# Questions and Predictions on a Minibinder for a DUF1652 Domain

The target is a DUF1652 domain-containing protein from Pseudomonadota, and the binder is a minibinder of 93 residues.

Target sequence: MSQDAHVVRKEMGYTHKEFIRLLPRAVDGADMAVTGNRFEVADGERSLCIELGEEGERRIASFRLPMTPVSLTFTGYDKAGIEAVLDRFWRTYQKGGG

Starting binder sequence: ESELERAFRVLERFLRERGLSKDNVRADFDDEDGTLLDVDPDDNVPPEDVAVDPSGEFRIEKRPAPPDDPDPDDYYLGYIRRRDRVFRFRIRR

Predicted complex (target, then binder):
Amino acid sequence: MSQDAHVVRKEMGYTHKEFIRLLPRAVDGADMAVTGNRFEVADGERSLCIELGEEGERRIASFRLPMTPVSLTFTGYDKAGIEAVLDRFWRTYQKGGG
Amino acid sequence: ESELERAFRVLERFLRERGLSKDNVRADFDDEDGTLLDVDPDDNVPPEDVAVDPSGEFRIEKRPAPPDDPDPDDYYLGYIRRRDRVFRFRIRR
């Protein structure tokens, strides 16, 4: 098992509650170990850790838009594996509906 | 005023004209590599459920919730395109 980690960070336009509501779909129903705002998904010898930063907001013109920093840490994944997970992840949160 | 602020003023007008709340707006932004959002127009949306700017750089569509969406209410999905940037958003009812 590789011990190298690959980290993806993104500021996402969701509150913590909204992000967490959609998270099961983003991980295709995988079991998650939850500790506060840290969500761990094991896949054999691979693991994905999803961590939510402090919930904030962006102020643009007269809008207050929720924003949550999100970190995804991939351990034991190769490039194709990371791309597959991220494709599902971004599709879940980028389409607005699902 | 930045291009982002100008784009959101267009959205603000849209909301005001329709009595929609700014509190229900969520936005995601393109990063520099353009890998984030793909908001394709839906040709099957009835014309009364579509709003466009005369310039064609602002488009909002009223859409039904996807079948498996945890929120069954209709929503608005759209974008504001300025130069080489796209500002994508959704508005929940």

Where does the binder sit? The middle of the site is a greasy patch on the target's strands, made of Ile60, Phe63 and Leu65, with the polar Ser62 among them. Around it lie charged residues, including the target's Glu18, Arg21, Arg25 and Lys95, and a glycine-rich tail, Gly96 to Gly98. In the starting design, the binder's first helix sets Leu4, Phe8, Leu11 and Leu15 against the patch, while binder Arg26 pairs with the target's Glu18.

How far can the answers be trusted? Structures and outcomes alike are computed, not measured, and experiments could disagree. Each variant is compared with the baseline, the best design so far.

## Histidine in place of Arg82

With respect to the target, is the variant with histidine in place of Arg82 predicted to be an improvement on the baseline?

Prediction: No, roughly equal. The baseline stays as it is. Binder Arg82, on the fourth strand, has no steady contact with the target, and neither does His82. An edit this far from the partner plausibly has little to change, although binder Arg90 gains a hydrogen bond to the backbone of the target's Gly13.

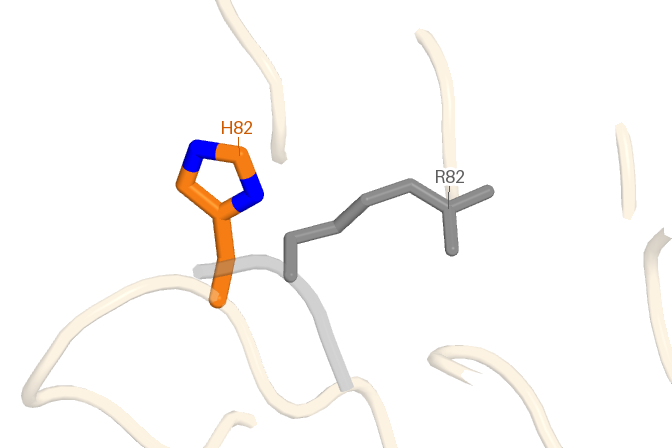
Histidine (orange) in place of the binder's Arg82 (gray), with no target residue close enough to be drawn. Here and below, any dashes link polar atoms that lie close in one sampled model; some don't hold up in repeat predictions, and the text doesn't count them.

## Histidine in place of Phe8

Give a verdict on histidine in place of Phe8: tighter, looser, or same predicted binding?

Prediction: Looser. The baseline is kept. On the first helix, Phe8 packs against the target's Ile60, Phe63 and Leu65. His8 keeps Phe63 but otherwise turns to Ala61 and Ser62, with a hydrogen bond to Ser62, and the pose shifts. The likely reason is that a smaller, more polar ring suits this greasy patch less well.

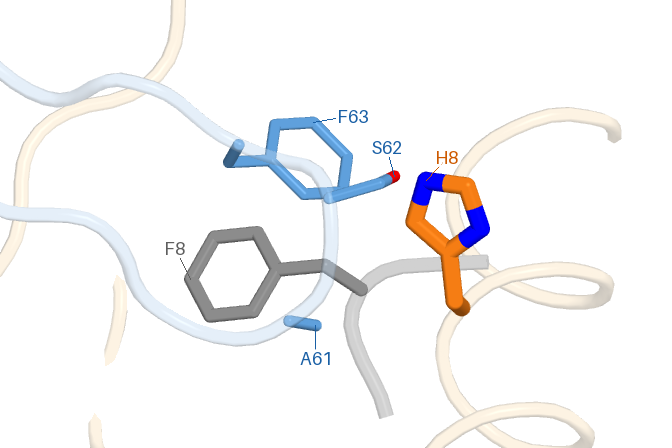
Histidine in place of the binder's Phe8, near the target's Ala61, Ser62 and Phe63, with the old binder laid onto the new pose.

## Valine in place of Leu15, with arginine in place of Leu77

Characterise the predicted binding outcome of valine in place of Leu15 together with arginine in place of Leu77.

Prediction: Improved binding. Both edits enter the baseline. Val15, on the first helix, still packs on the target's Phe63 as Leu15 does. On the fourth strand, Leu77 only grazes the target's Lys95, and Arg77 lies lightly against Gln94 and Lys95. Elsewhere, binder Arg90 bonds to the backbone of Gly13 and binder Arg92 reaches Gly98. The edits come together, so neither can be credited alone.

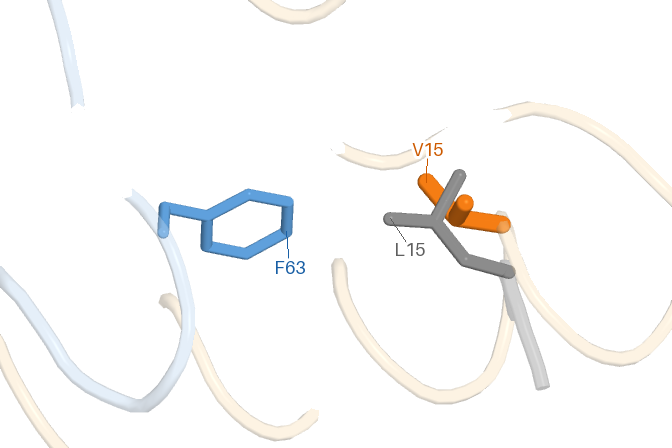
Valine in place of the binder's Leu15, beside the target's Phe63.

## Leucine in place of Asp28

Does the variant with leucine in place of Asp28 weaken or strengthen the predicted association of the binder with the target?

Prediction: Weakens it. The baseline stands. The side chain of Asp28, on the first strand, hydrogen-bonds to the backbone of the target's Gly13. Leu28 cannot do this and packs on Met12 instead. Losing a polar partner at Gly13 is a plausible cause, since the new greasy contact does not appear to make up for it.

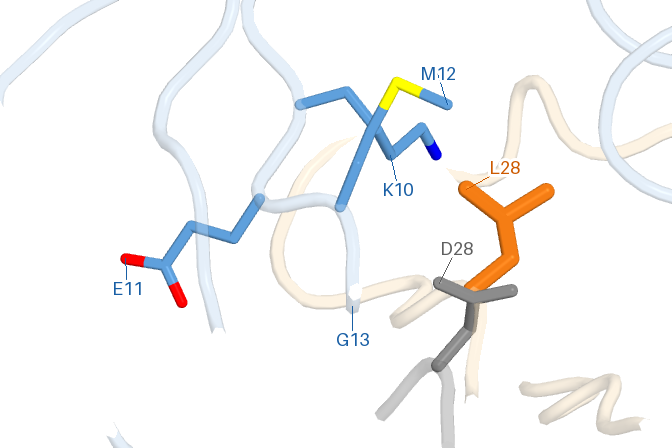
Leucine in place of the binder's Asp28, with the target's Lys10, Glu11, Met12 and Gly13.

## Tyrosine in place of Asp40

Is predicted binding to the target worse or better with tyrosine in place of Asp40?

Prediction: Most likely neither. The baseline does not change. Asp40, in a loop, has only a faint contact with the target's Lys95, and Tyr40 has no steady one. With so little at stake here, a flat result is unsurprising, even though binder Tyr75 loses its packing on Gly97.

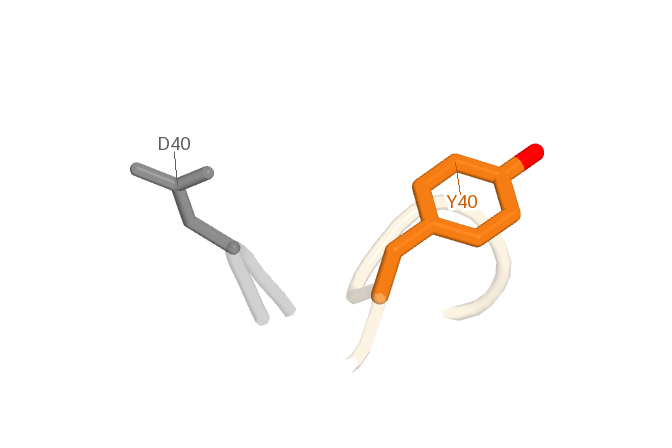
Tyrosine in place of the binder's Asp40, with the old binder laid onto the new pose and no target residue close enough to be drawn.

## Methionine in place of Glu12

Relative to the baseline, would methionine in place of Glu12 be expected to raise or lower binding to the target?

Prediction: Lower it, most likely. The baseline is retained. Glu12, on the first helix, hydrogen-bonds to the target's Ser62 and packs on Phe63. Met12 of the binder keeps only the packing. The pose shifts, and neighbouring binder residues Leu11 and Val15 lose their hold on Phe63. A side chain that cannot hydrogen-bond probably leaves Ser62 poorly served.

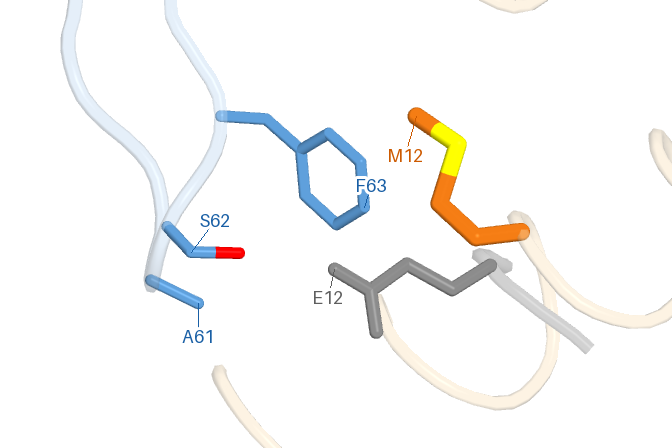
Methionine in place of the binder's Glu12, with the target's Ala61, Ser62 and Phe63.

## Glutamate in place of Arg26

With respect to the target, is the variant with glutamate in place of Arg26 predicted to be an improvement on the baseline?

Prediction: No, a large step backward. The baseline stays. Arg26, on the first strand, forms a salt bridge with the target's Glu18 and packs on Pro66. Glu26 puts a negative charge near that same Glu18, and packs on Lys95 in a shifted pose. Repulsion between like charges is the likely cause.

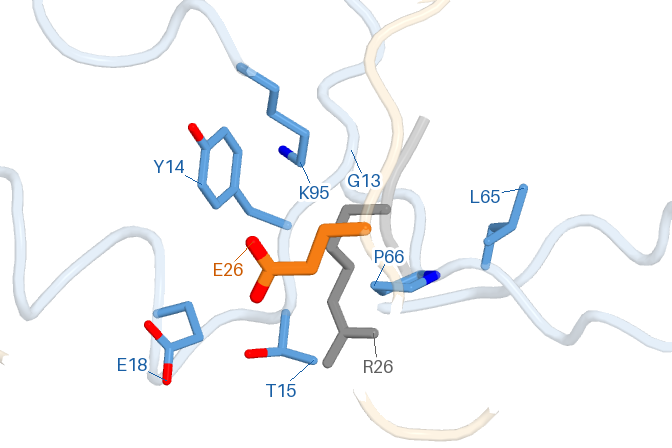
Glutamate in place of the binder's Arg26, with the target's Gly13, Tyr14, Thr15, Glu18, Leu65, Pro66 and Lys95.

## Arginine in place of Tyr76

Give a verdict on arginine in place of Tyr76: tighter, looser, or same predicted binding?

Prediction: Tighter. The edit joins the baseline. Neither Tyr76, on the fourth strand, nor Arg76 has a steady contact with the target. The changes lie elsewhere: binder Asp30 now pairs with the target's Lys10 and binder Glu5 packs on Ile60, while binder Asp28 loses its bond to Gly13. The contacts do not show how the edit brings this about.

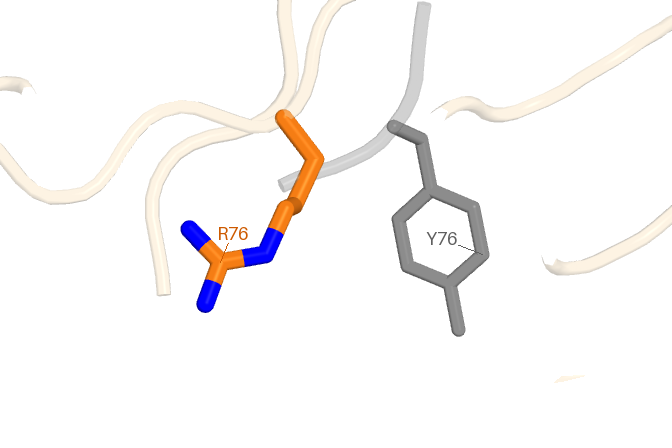
Arginine in place of the binder's Tyr76, with the old binder laid onto the new pose and no target residue close enough to be drawn.

## Isoleucine in place of Leu11

Characterise the predicted binding outcome of isoleucine in place of Leu11.

Prediction: Impaired binding. The baseline holds. Leu11, on the first helix, packs on the target's Phe63, whereas Ile11 only brushes it. Binder Glu5 also loses its contacts with Ile60 and Ala61. The two side chains are equally greasy and equal in size, so their different branching may be what matters.

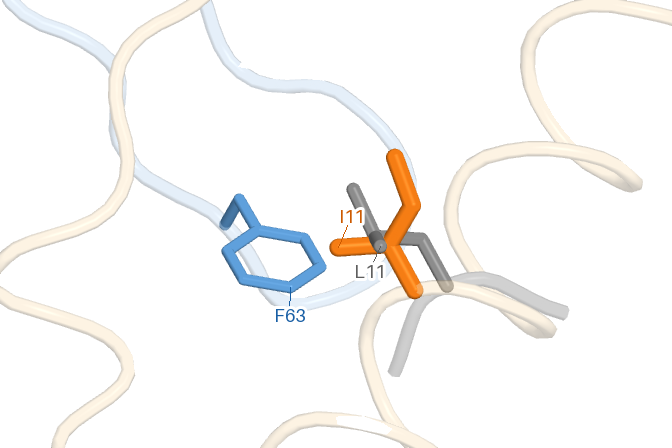
Isoleucine in place of the binder's Leu11, beside the target's Phe63.

## Tyrosine in place of Arg26

Does the variant with tyrosine in place of Arg26 weaken or strengthen the predicted association of the binder with the target?

Prediction: Weakens it. The baseline is unchanged. Tyr26 gives up the salt bridge with the target's Glu18 and makes only light contact with Gly13 and Leu65. The pose shifts, and salt bridges from binder Asp30, Asp69 and Asp73 go too. An uncharged ring cannot replace arginine's positive charge beside Glu18, which probably contributes.

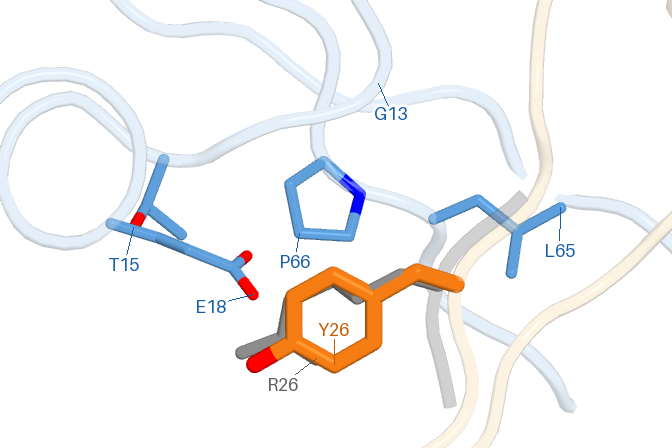
Tyrosine in place of the binder's Arg26, with the target's Gly13, Thr15, Glu18, Leu65 and Pro66.

## Isoleucine in place of Asp30

Is predicted binding to the target worse or better with isoleucine in place of Asp30?

Prediction: Much worse, most likely. The baseline remains. Asp30, in a loop, pairs with the target's Lys10, and Ile30 has no steady contact at all. Binder Glu5 and Glu12 also lose contacts at Ala61. A greasy side chain with nothing greasy to pack on is a plausible liability here.

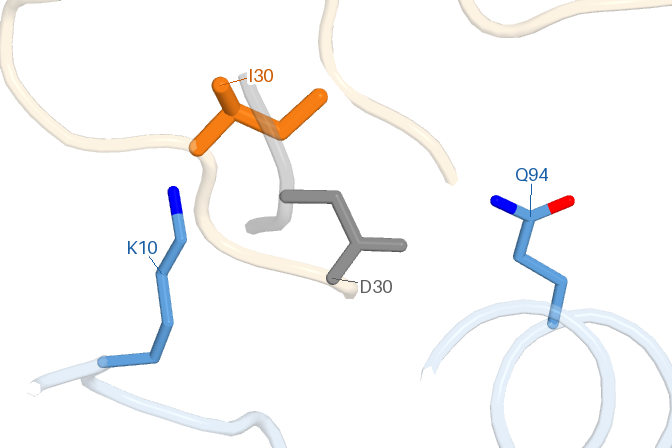
Isoleucine in place of the binder's Asp30, with the target's Lys10 and Gln94.

## Leucine in place of Phe8

Relative to the baseline, would leucine in place of Phe8 be expected to raise or lower binding to the target?

Prediction: Lower it, most likely by a wide margin. The baseline stays put. Phe8 packs on the target's Ile60, Phe63 and Leu65. With Leu8 the model gives no pose it can be sure of, so its contacts cannot be read. Leucine is greasy but lacks the aromatic ring, which suggests that greasiness alone is not enough here.

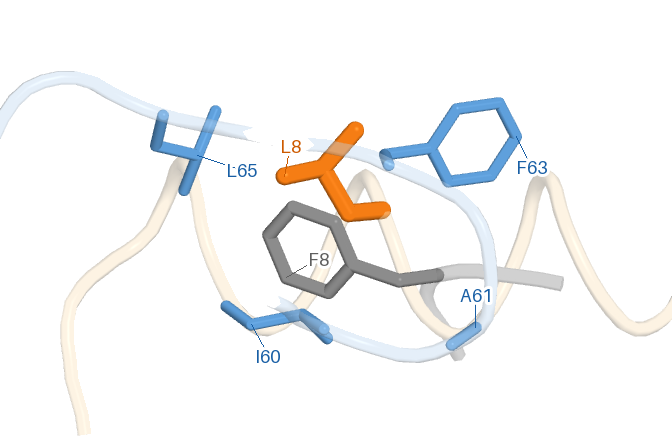
Leucine in place of the binder's Phe8, with the target's Ile60, Ala61, Phe63 and Leu65.

## Lysine in place of Glu12

With respect to the target, is the variant with lysine in place of Glu12 predicted to be an improvement on the baseline?

Prediction: No, a large step backward. The baseline carries on. Glu12 now hydrogen-bonds to both the side chain and the backbone of the target's Ser62, and packs on Ala61 and Phe63. For Lys12 no trustworthy pose emerges. Reversing the charge probably disrupts this arrangement, though there are no new contacts to confirm it.

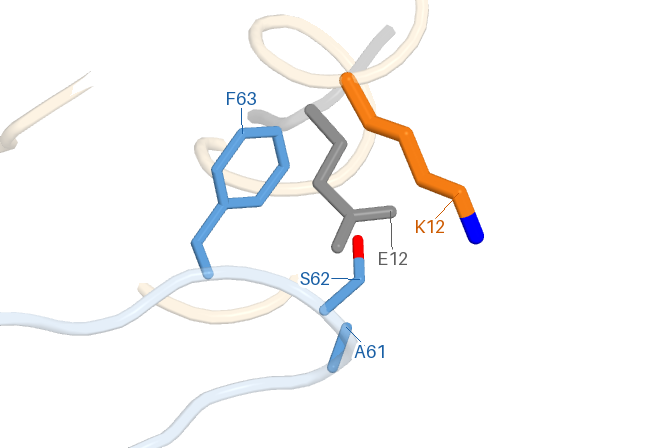
Lysine in place of the binder's Glu12, with the target's Ala61, Ser62 and Phe63.

## Glutamine in place of Asp30

Give a verdict on glutamine in place of Asp30: tighter, looser, or same predicted binding?

Prediction: Tighter. The edit is carried into the baseline. Gln30 loses the salt bridge with the target's Lys10 and finds no steady contact of its own, while binder Phe29 packs on Ile60 again. The salt bridge therefore seems dispensable. Glutamine remains polar where isoleucine does not, which may explain their different results.

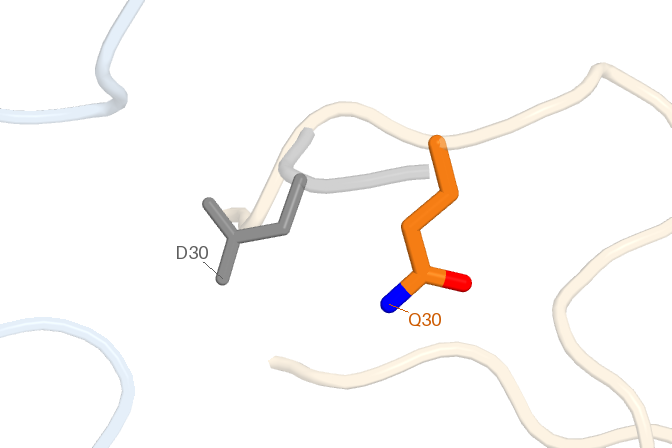
Glutamine in place of the binder's Asp30, with the old binder laid onto the new pose and no target residue close enough to be drawn.

## Aspartate in place of Glu5, with valine in place of Ala27

Characterise the predicted binding outcome of aspartate in place of Glu5 together with valine in place of Ala27.

Prediction: Severely impaired binding. The baseline stays. Glu5, on the first helix, packs on the target's Ile60 and hydrogen-bonds to the backbone of Ala61. Ala27, on the first strand, barely meets Gly13 and Leu65. The variant has no reliable pose. Aspartate keeps the charge but is shorter, so it may fall short of Ala61; the share due to valine is unknown.

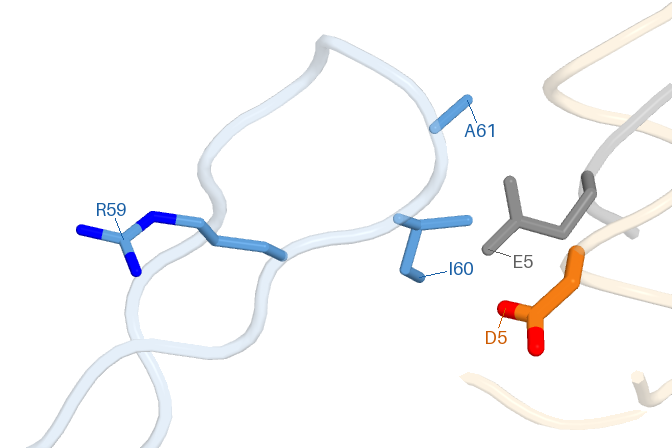
Aspartate in place of the binder's Glu5, with the target's Arg59, Ile60 and Ala61.

## Histidine in place of Phe29, with tyrosine in place of Arg90

Does the variant with histidine in place of Phe29 and tyrosine in place of Arg90 weaken or strengthen the predicted association of the binder with the target?

Prediction: Weakens it, and strongly. The baseline is kept. Phe29, in a loop, packs broadly on the target, from Met12 and Gly13 to Arg58, Ile60, Leu65 and Met67, while His29 only skims Arg58. Tyr90 loses arginine's bond to the backbone of Gly13 and packs on Lys95. Lost greasy packing is a likely factor, but the two edits cannot be separated.

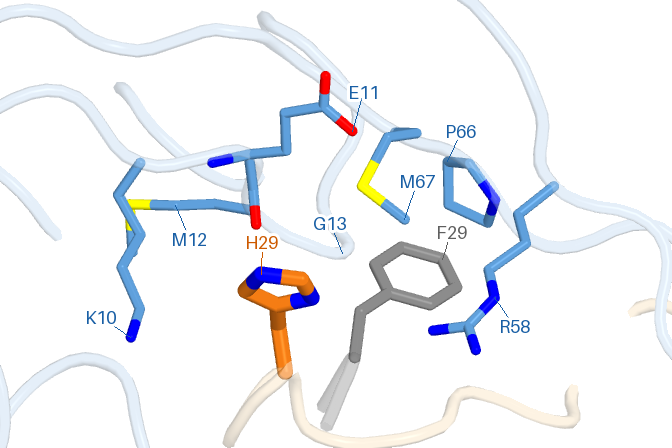
Histidine in place of the binder's Phe29, with the target's Lys10, Glu11, Met12, Gly13, Arg58, Pro66 and Met67.

## Leucine in place of Phe29

Is predicted binding to the target worse or better with leucine in place of Phe29?

Prediction: Much worse, most likely. The baseline does not move. Leu29 keeps the target's Met67 and touches Glu11, but loses the rest of phenylalanine's broad packing. New salt bridges from binder Asp71 and Arg92 do not rescue the prediction. The smaller side chain, without a ring, probably covers too little of this surface.

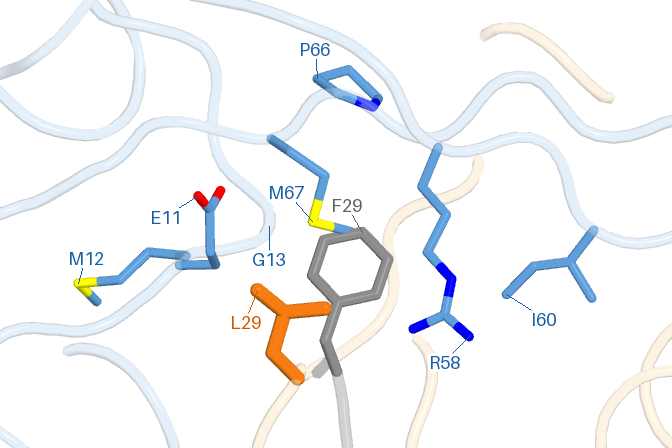
Leucine in place of the binder's Phe29, with the target's Glu11, Met12, Gly13, Arg58, Ile60, Pro66 and Met67.

## Methionine in place of Asp38, with tryptophan in place of Pro70

Relative to the baseline, would methionine in place of Asp38 and tryptophan in place of Pro70 be expected to raise or lower binding to the target?

Prediction: Lower it, most likely by a lot. The baseline stands. Met38 gains packing on the target's Gly97 and Gly98, where Asp38 has no steady contact. Trp70 packs on Arg25 and Thr92 but loses the hydrogen bond that Pro70's backbone makes to Arg25. Binder Glu12 also loses contacts at Ala61 and Ser62. Tryptophan's bulk may disturb the loop, but the pair cannot be untangled.

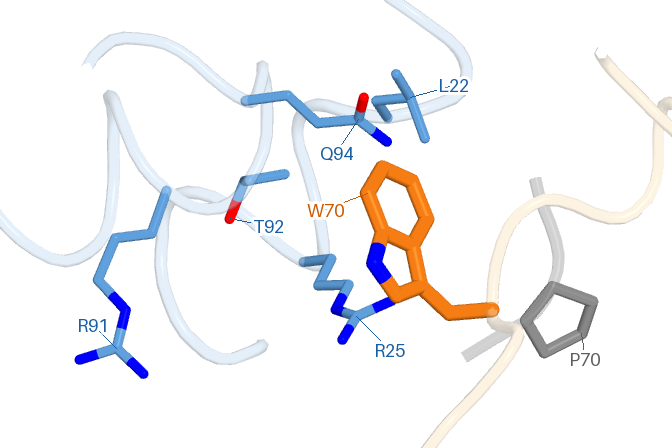
Tryptophan in place of the binder's Pro70, with the target's Leu22, Arg25, Arg91, Thr92 and Gln94.

## Tyrosine in place of Arg77

With respect to the target, is the variant with tyrosine in place of Arg77 predicted to be an improvement on the baseline?

Prediction: No, a large step backward. The baseline is unaltered. Arg77's side chain now hydrogen-bonds to the backbone of the target's Gly97. Tyr77 has no steady contact, the pose shifts, and the salt bridge between binder Asp69 and the target's Arg25 disappears. Losing arginine's long, polar reach to the tail is a plausible cause.

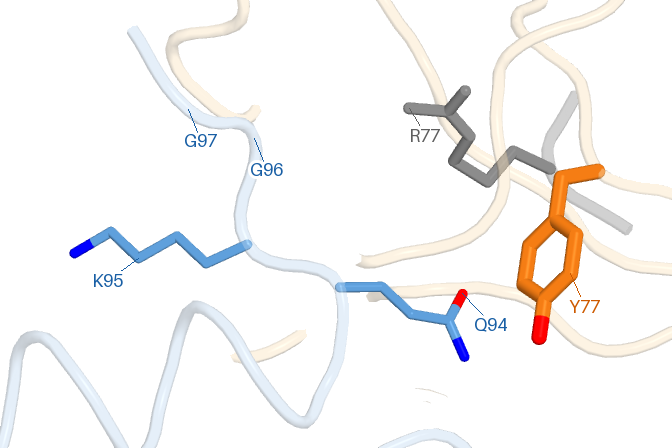
Tyrosine in place of the binder's Arg77, with the target's Gln94, Lys95, Gly96 and Gly97.

## The best design

Which design ends up predicted best? It is the starting design with Val15, Gln30, Arg76 and Arg77, and it is predicted to bind far better than the start.

Final binder sequence: ESELERAFRVLERFVRERGLSKDNVRADFQDEDGTLLDVDPDDNVPPEDVAVDPSGEFRIEKRPAPPDDPDPDDYRRGYIRRRDRVFRFRIRR

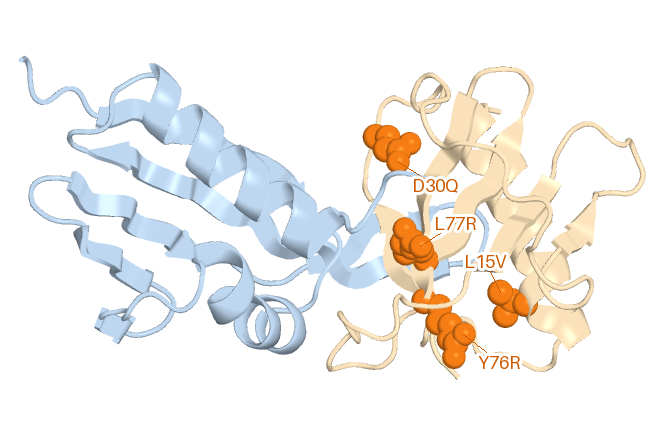
The whole final complex, with the target in pale blue, the binder in pale orange, and the side chains that differ from the start as orange spheres.

## What this target wants from a binder

Which positions carry the interface? The predictions favor phenylalanine at binder positions 8 and 29, over the target's greasy patch and its surroundings. Histidine and leucine both fare worse at each, though histidine at 29 is tested only alongside another edit. Leucine at 11 is favored over isoleucine against Phe63.

Where is charge or polarity needed? Glutamate at 12 suits Ser62 better than methionine or lysine, and arginine at 26 suits Glu18 better than glutamate or tyrosine. Arginine at 77 is favored over tyrosine near the glycine-rich tail; its advantage over leucine is less certain, because that edit arrives with another. At 30, a polar side chain matters more than a salt bridge: glutamine is preferred to aspartate, and isoleucine is poor.

What should be avoided? The predictions speak against shrinking or polarising the aromatic anchors, placing negative charge beside Glu18, and putting greasy side chains at 28 or 30. Changes at 5 and 70 also look risky, but each is tested only in a pair. Positions away from the target are less predictable: edits at 40 and 82 change little, yet arginine at 76 helps without touching the target.